Nanobody variants against a Streblomastix strix flagellar associated protein

Target, flagellar associated protein: MPLKLKSINYIFEKAVFRVSNKYINSENSRRFGFIADGDEILNNIPVAGKNFRAITYDEKEGIIRLGWKEVFRWIPTKEGRKIMFEVDLREDIACNTIRIFCEFEESPIIFINVPKRLKLYFAFDSQPDTKFNHQIFKLPKPTNPKDGEYEKTVEYNMDLVQY

Starting nanobody, numbered sequentially along the chain: EVQLVESGGGLVQPGRSLTLSCAASGFTIEDSFVGWYRQAPGKQRELVAAILEKRNFKADSVKGRFTISRDNAKNSIYLQMNSLRPEDTALYYCAIKPSRRSVSSPLASPRYWGQGTQVTVSS

Folding the sequences together gives this model.
């Protein structure tokens, strides 16, 4: 069953954002996350000569990916659960980050050195009645950031990871 | 001009400890992403440990053994390496990404790197 890919034409930059999503009528594959502004998707594959490194949460499998690579296995979730990303893209902080939540539980993984400009990325079943409901909130600062050490750190860095 | 000067590498036996140091000049490191990376022969460079504000980041392979620290008064970054293993053998690099407000010129390169210090752990 082919996946539908969708990106929302909204460029996330220069602030902190909380972005949430719920899928409806998408039992088999529900992926949500971010792709860099400048990455391209053509027929579910990266454009030749371009890097593809979407940061996604696969709700059914509980898999967090950077591009094609599984980087962490978390909680598989049922359809209808609210997935939230908090992206810190402030210009005055030295390192931009992405934190991932399922409902109100923060995943123990963090992405660091993420791109300054991001777009939403959706991949889901080709079911005709699949729907998703997303919300975007711009924030002055990250909500309740953890002090100390994350269980898993993934560096998003174009200079260190190539396809 | 930003400069990073690394020191403290060497040849050590397994189970021993080393402290790496990185002195930064040309900007104040307090607002920066600061980190240590390593590259073993035939492998890609990987993050070892880093600090951003109050958050610490470590590779899985060094948790419980390595500690990164920052001394803002000395504008320096340290990596305390305990319980060293042969697989820790690598060229270790200090890396700093200043905030956009910490440098006087536009950010054409988001990162500064030292030249590396060799750590060799052999029995």
């Amino acid at each position: 069953m082919p996946l539908k890919l969708k990106s929302i034409n909204y460029i996330f930059e220069k602030a902190v954002f909380r972005v949430s999503n719920k899928y409806i009528n998408s039992e088999n594959s529900r992926r949500f996350g971010f792709i860099a502004d400048g990455d391209e998707i053509l027929n579910n594959i990266p454009v030749a000569g371009k890097n593809f490194r979407a940061i996604t949460y696969d709700e059914k499998e509980g898999i967090i990916r950077l591009g094609w690579k599984e980087v962490f296995r978390w909680i598989p979730t049922k359809e209808g659960r609210k997935i939230m990303f908090e992206v810190d893209l402030r210009e005055d902080i030295a390192c931009n980050t992405i934190r991932i939540f399922c409902e109100f539980e923060e995943s123990p993984i963090i992405f660091i050195n993420v791109p300054k400009r991001l777009k939403l990325y959706f991949a889901f079943d080709s079911q005709p009645d699949t729907k998703f409901n997303h919300q975007i909130f711009k924030l002055p600062k990250p909500t309740n950031p953890k002090d100390g050490e994350y269980e898993k750190t993934v560096e998003y860095n174009m200079d260190l990871v190539q396809y | 001009e930003v400069q990073l000067v690394e020191s403290g590498g060497g040849l050590v036996q397994p189970g021993r400890s080393l402290t790496l140091s990185c002195a930064a000049s040309g900007f104040t490191i307090e607002d920066s992403f600061v980190g240590w990376y390593r590259q073993a022969p035939g492998k890609q460079r990987e993050l070892v440990a880093a600090i951003l504000e109050k958050r610490n980041f470590k590779a899985d392979s060094v948790k419980g053994r390595f500690t990164i620290s920052r001394d803002n008064a000395k504008n320096s970054i340290y990596l305390q390496m305990n319980s060293l293993r042969p697989e820790d053998t690598a060229l270790y690099y200090c890396a700093i990404k200043p905030s956009r407000r910490s440098v006087s010129s536009p950010l054409a390169s988001p990162r500064y790197w030292g030249q590396g210090t060799q750590v060799t752990v052999s029995s």

All structures and binding effects described here are computed, not measured.

Q: What does F57N, in the nanobody's CDR2, do?

A: Predicted affinity falls sharply. Phe57 rests against the target's Ile110, Ile112 and Thr153, and with asparagine there is no reliable model of the complex. A small polar amide probably cannot cover this largely nonpolar strand surface as the ring does.

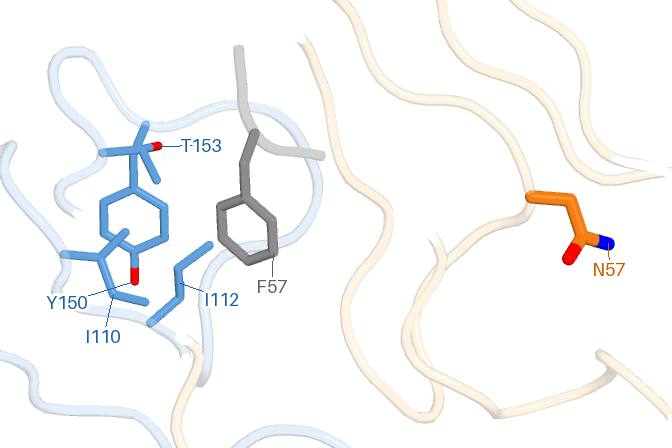
F57N overlaid on the parent's pose, with the old side chain gray, the new one orange, and target residues Ile110, Ile112, Tyr150 and Thr153 blue. Each close-up shows one of several predicted models, with close polar atoms joined by dashes; a bond that most other predictions lack is treated as absent in the text.

Q: How does K54R, also in CDR2, fare?

A: Predicted affinity is about unchanged, so Lys54 stays. Lysine only grazes the target's Asp147 and Gly148, whereas arginine forms a salt bridge with the first and a backbone hydrogen bond with the second. The binder's Lys63 loses its hydrogen bond to the backbone of target Tyr150, which may offset the gain.

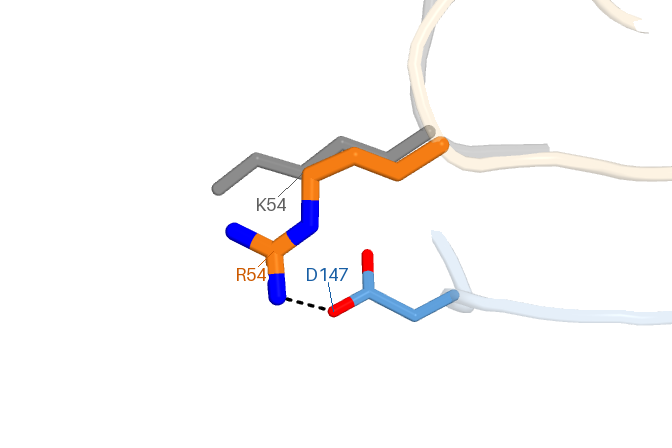
K54R beside the target's Asp147.

Q: What about F33V/F57T/S99I, one substitution in each CDR?

A: The calculation strongly disfavors it and cannot place the binder with confidence. In the parent sequence, Phe33 contacts the target's Ala94, Cys95 and Ile112, Phe57 covers the adjoining strands, and Ser99 meets target Ile93 and Ala94. Losing two rings is a plausible cause, but the individual effects cannot be separated.

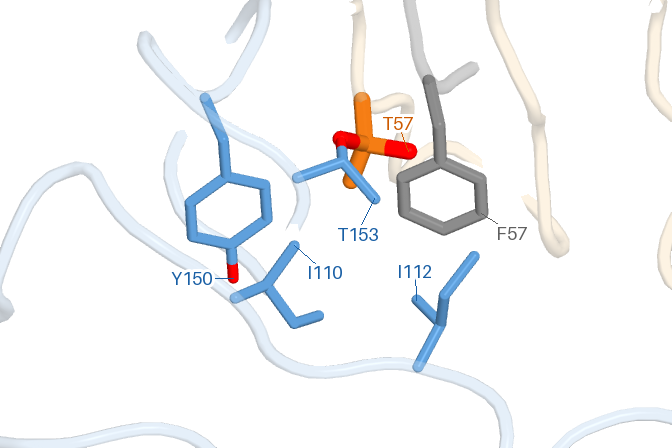
F57T with the target's Ile110, Ile112, Tyr150 and Thr153.

Q: What happens with R100W in CDR3?

A: The modelled interaction gets much weaker, leaving no dependable pose. Arg100 forms a salt bridge with the target's Glu91, although it also lies near the like-charged target Lys116. Tryptophan gives up that bridge, and its rigid bulk may fit poorly here.

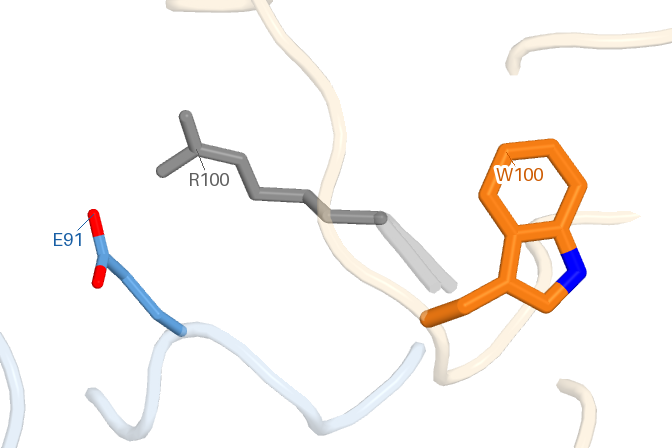
R100W next to the target's Glu91.

Q: And R101N, one position along?

A: Predicted affinity holds roughly level, and the parent sequence is kept. Arg101 pairs with the target's Asp92, while asparagine merely brushes target Glu91 and Lys116. The binder's Arg100 and Arg111 lose their salt bridges too, but its Gln44, Asn56 and Asp60 gain packing. These bridges seem replaceable, so charge loss alone may not explain R100W.

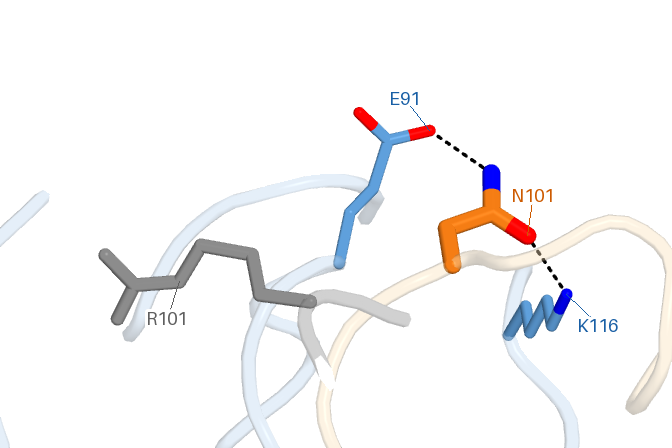
R101N near target Glu91 and Lys116, with the parent overlaid on the new pose.

Q: How does K97L in CDR3 compare?

A: It is heavily disfavored by the calculation. Lys97 lies against the target's Ala94, and the leucine variant finds no convincing placement. That contact alone does not explain so large a loss.

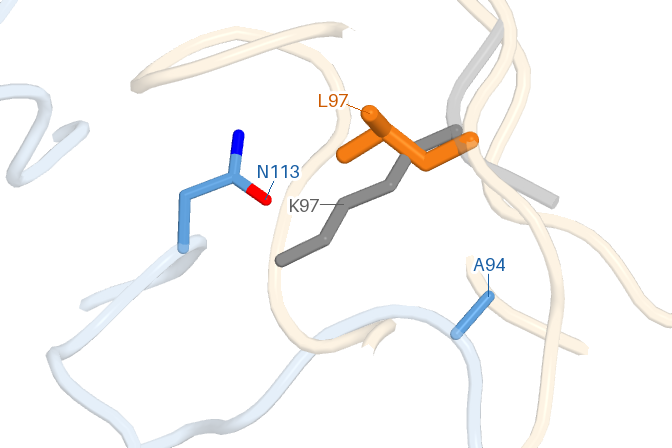
K97L overlaid on the parent's pose, near target Ala94 and Asn113.

Q: What is the effect of S32L in CDR1?

A: Predicted affinity falls steeply. Ser32 only skims the target's Ala94, and with leucine the binding geometry becomes uncertain. The loop may need a small or polar residue here.

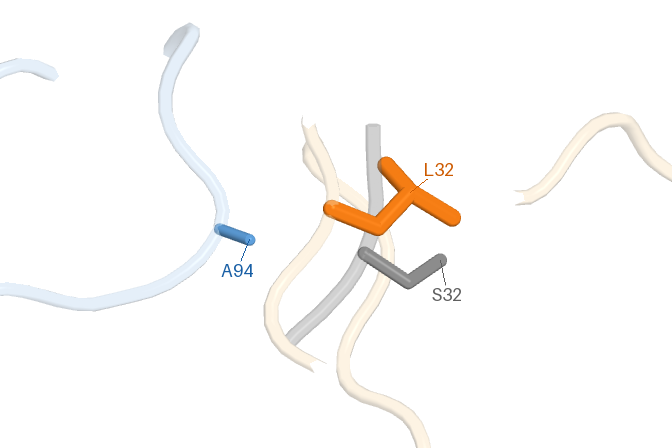
S32L beside the target's Ala94.

Q: Does N56L in CDR2 make a difference?

A: The modelled interaction stays about as strong, so the substitution is not kept. The hydrogen bond to the target's Gly148 survives, as it runs between backbones, and leucine adds packing against target Gly148 and Glu149. The pose shifts, bringing binder Asp60 against target Lys152 but breaking the salt bridge from binder Arg111 to target Glu155.

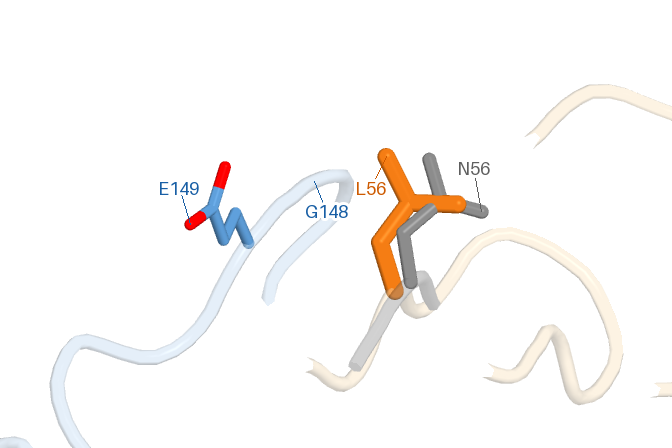
N56L with the target's Gly148 and Glu149.

Q: What does K97W do?

A: The modelled interaction becomes far weaker. Tryptophan offers more surface than the lysine that touches target Ala94, yet no trustworthy pose emerges. Together with K97L, this suggests that hydrophobic bulk cannot replace lysine's charge or flexibility.

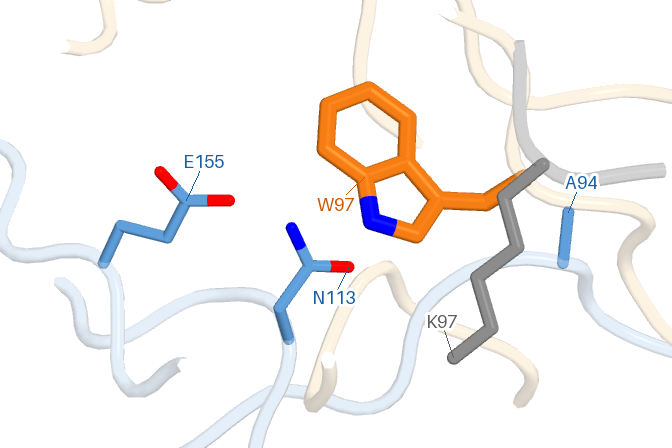
K97W overlaid on the parent's pose, near target Ala94, Asn113 and Glu155.

Q: How does a round combining R55G/N56H/K97V turn out?

A: The calculation disfavors it by a wide margin, and the complex is poorly defined. In CDR2, Arg55 lightly touches the target's Thr97, Ile110, Lys146, Gly148 and Tyr150, and Asn56 bonds to the Gly148 backbone. Glycine may loosen this loop, though losing Lys97 could be enough by itself.

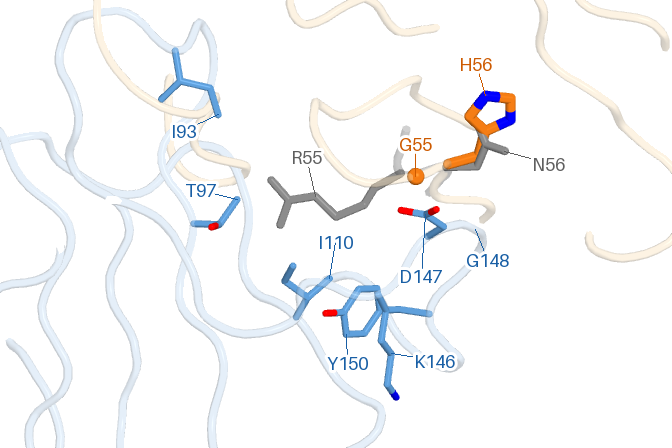
R55G/N56H overlaid on the parent's pose, with target residues including Thr97, Ile110, Lys146, Gly148 and Tyr150.

Q: What follows from L52P in CDR2?

A: Predicted affinity falls a long way. Leu52 sits against the target's Cys95, while the proline variant cannot be placed reliably. Proline has less reach and restricts the backbone, so it may distort the loop as well as lose the contact.

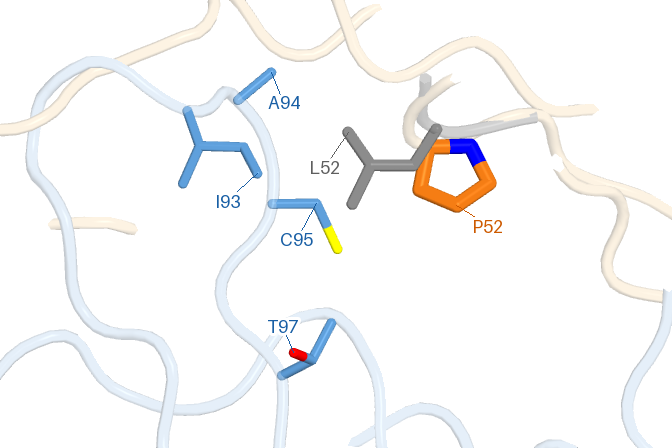
L52P overlaid on the parent's pose, near target Ile93, Ala94, Cys95 and Thr97.

Q: And S99M in CDR3?

A: The modelled interaction gets weaker, though less drastically than in the previous round. Ser99 fits against the target's Ile93 and Ala94, and methionine leaves the pose in doubt. There may be too little room for a long side chain.

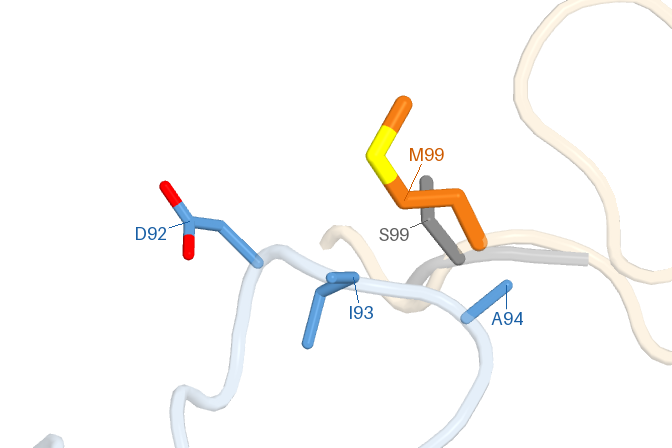
S99M with the target's Asp92, Ile93 and Ala94.

Q: What follows from L52F?

A: Predicted affinity rises, and this variant becomes the parent sequence. Leucine reaches only the target's Cys95, but phenylalanine spans Ile93, Ala94 and Cys95, and its broad face probably suits this nonpolar loop. Elsewhere, binder Lys97 gains a hydrogen bond to target Asn113, while binder Arg100 and Arg101 lose their salt bridges.

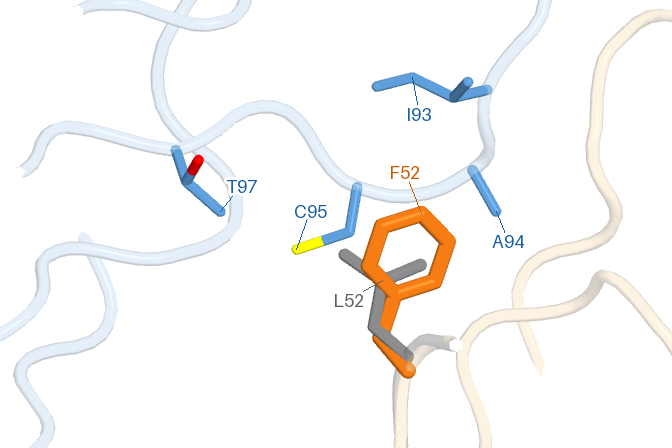
L52F with the target's Ile93, Ala94, Cys95 and Thr97.

Q: With Phe52 in place, how does N56I fare?

A: It is favored by the calculation and carried forward. Like Asn56 in this parent, isoleucine bonds to the backbone of target Gly148 and lies against Glu149. It adds a backbone hydrogen bond with target Tyr150, and binder Arg101 regains its bridge to target Asp92. Beta branching may encourage an extended backbone suited to this pairing, although leucine was tested in a different parent.

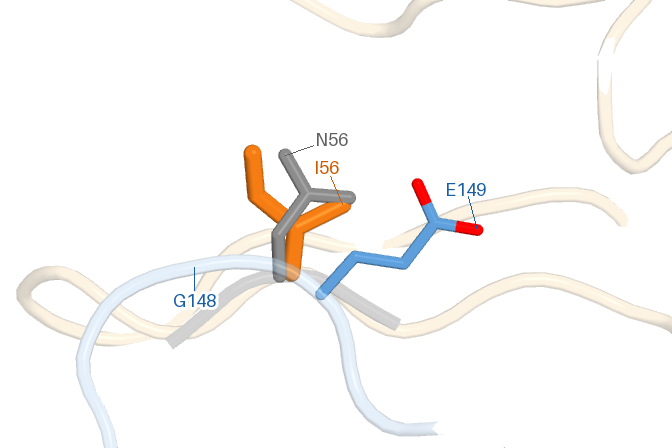
N56I with the target's Gly148 and Glu149.

Q: What does R55S do next door?

A: The modelled interaction gets much weaker. Arg55 now leans on the target's Tyr150, and the serine variant has no clear binding mode. Serine is probably too short to reach that residue.

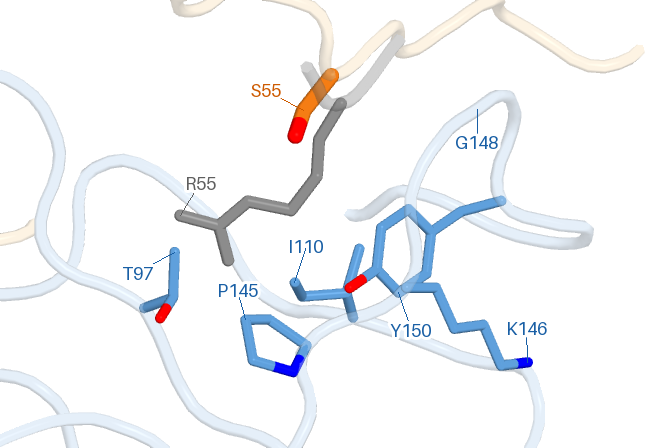
R55S overlaid on the parent's pose, with target residues including Pro145, Lys146, Gly148 and Tyr150.

Q: How does K97V behave as a single substitution?

A: Predicted affinity falls sharply, with no credible pose. Lys97 makes only slight contact with target Ala94 in this parent, so direct packing does not account for the result. The lysine may support the shape of CDR3 or complement the generally acidic site.

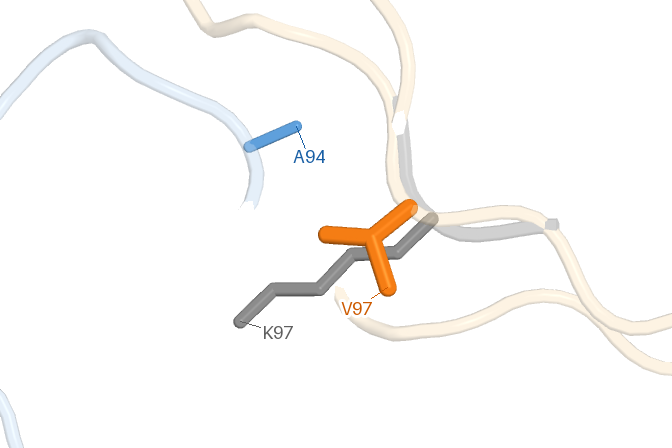
K97V beside the target's Ala94.

Q: What about K54R/S109G/R111F, across CDR2 and CDR3?

A: The modelled interaction gets stronger, and all three enter the parent sequence. Arg54 keeps lysine's contacts with the target's Asp147 and Gly148 and adds a salt bridge to Asp147. Position 109 has no consistent target contact before or after, and Phe111 trades arginine's bridge to target Glu155 for a glancing touch on Asn113.

Binder Ser99 gains a hydrogen bond to the backbone of target Ala94, binder Lys97 and Leu107 settle against target Ala94 and Glu91 respectively, and binder Arg101 loses its bridge. CDR3 may be reseating, but no single substitution can take the credit, and K54R alone made little difference earlier.

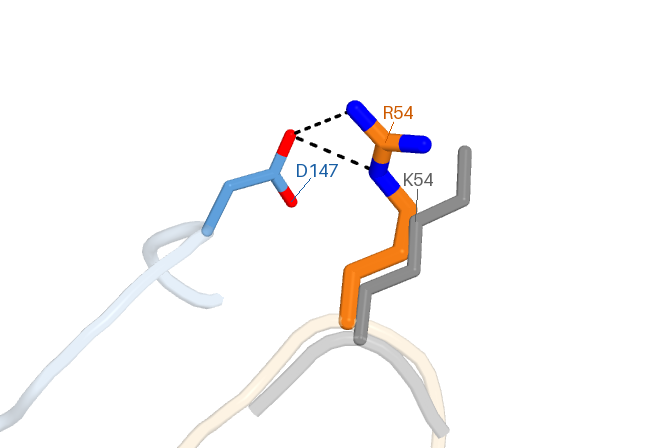
K54R next to the target's Asp147.

Q: How does F52L/F57I/P98T compare?

A: It is strongly disfavored by the calculation, yields no settled pose and is not kept. It removes the ring covering target Ile93 through Cys95 and the ring covering target Ile110, Ile112, Tyr150 and Thr153. Pro98 in CDR3 hardly touches target Ala94 but may shape its own loop. The L52F round suggests that the reversal contributes, but the shares are unknown.

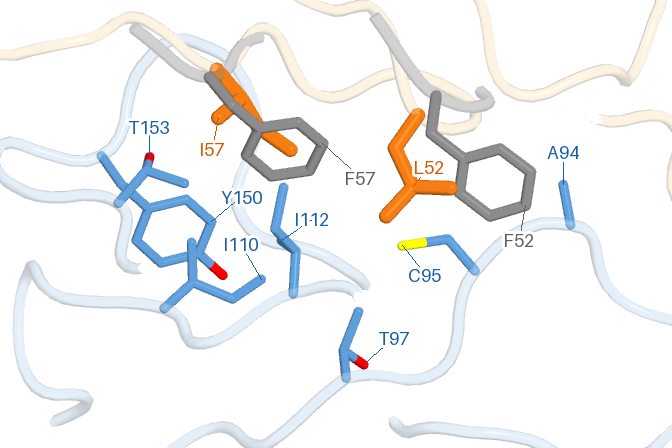
F52L/F57I with the target's Ala94, Cys95, Thr97, Ile110, Ile112, Tyr150 and Thr153.

The best design overall carries L52F/K54R/N56I/S109G/R111F. Its predicted affinity is far above that of the start, and its interface is modelled with confidence.

Its sequence is: EVQLVESGGGLVQPGRSLTLSCAASGFTIEDSFVGWYRQAPGKQRELVAAIFERRIFKADSVKGRFTISRDNAKNSIYLQMNSLRPEDTALYYCAIKPSRRSVSSPLAGPFYWGQGTQVTVSS

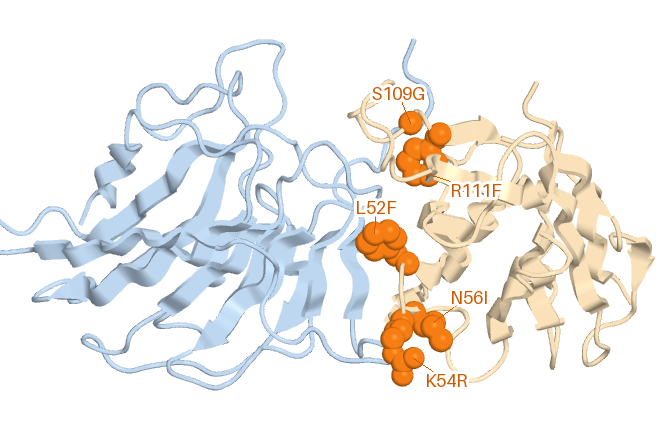
The final complex, with the target pale blue, the binder pale orange and side chains that differ from the start as orange spheres.

Against this target, the predictions favor aromatic cover of the nonpolar surface: binder Phe52 on the target's Ile93 to Cys95 loop, and binder Phe57 on its Ile110 and Ile112. Binder Phe33 spans both patches, though it was never changed alone. In the rest of CDR2, they favor the long Arg55 against target Pro145 and Tyr150, and Ile56 pairing backbone to backbone with target Gly148 and Tyr150.

Around this core, the binder's Arg54, Lys58 and Asp60 complement the target's Asp147, Glu149 and Lys152, and binder Tyr37 hydrogen bonds to target Glu155. Gaining or losing a salt bridge, however, is a poor guide to the predicted outcome.

The predictions also favor keeping the binder's Lys97, Arg100 and small Ser32 and Ser99. They argue against smaller nonaromatic residues at 57, proline at 52, a short side chain at 55, hydrophobic replacements at 97, tryptophan at 100, and added bulk at 32 or 99.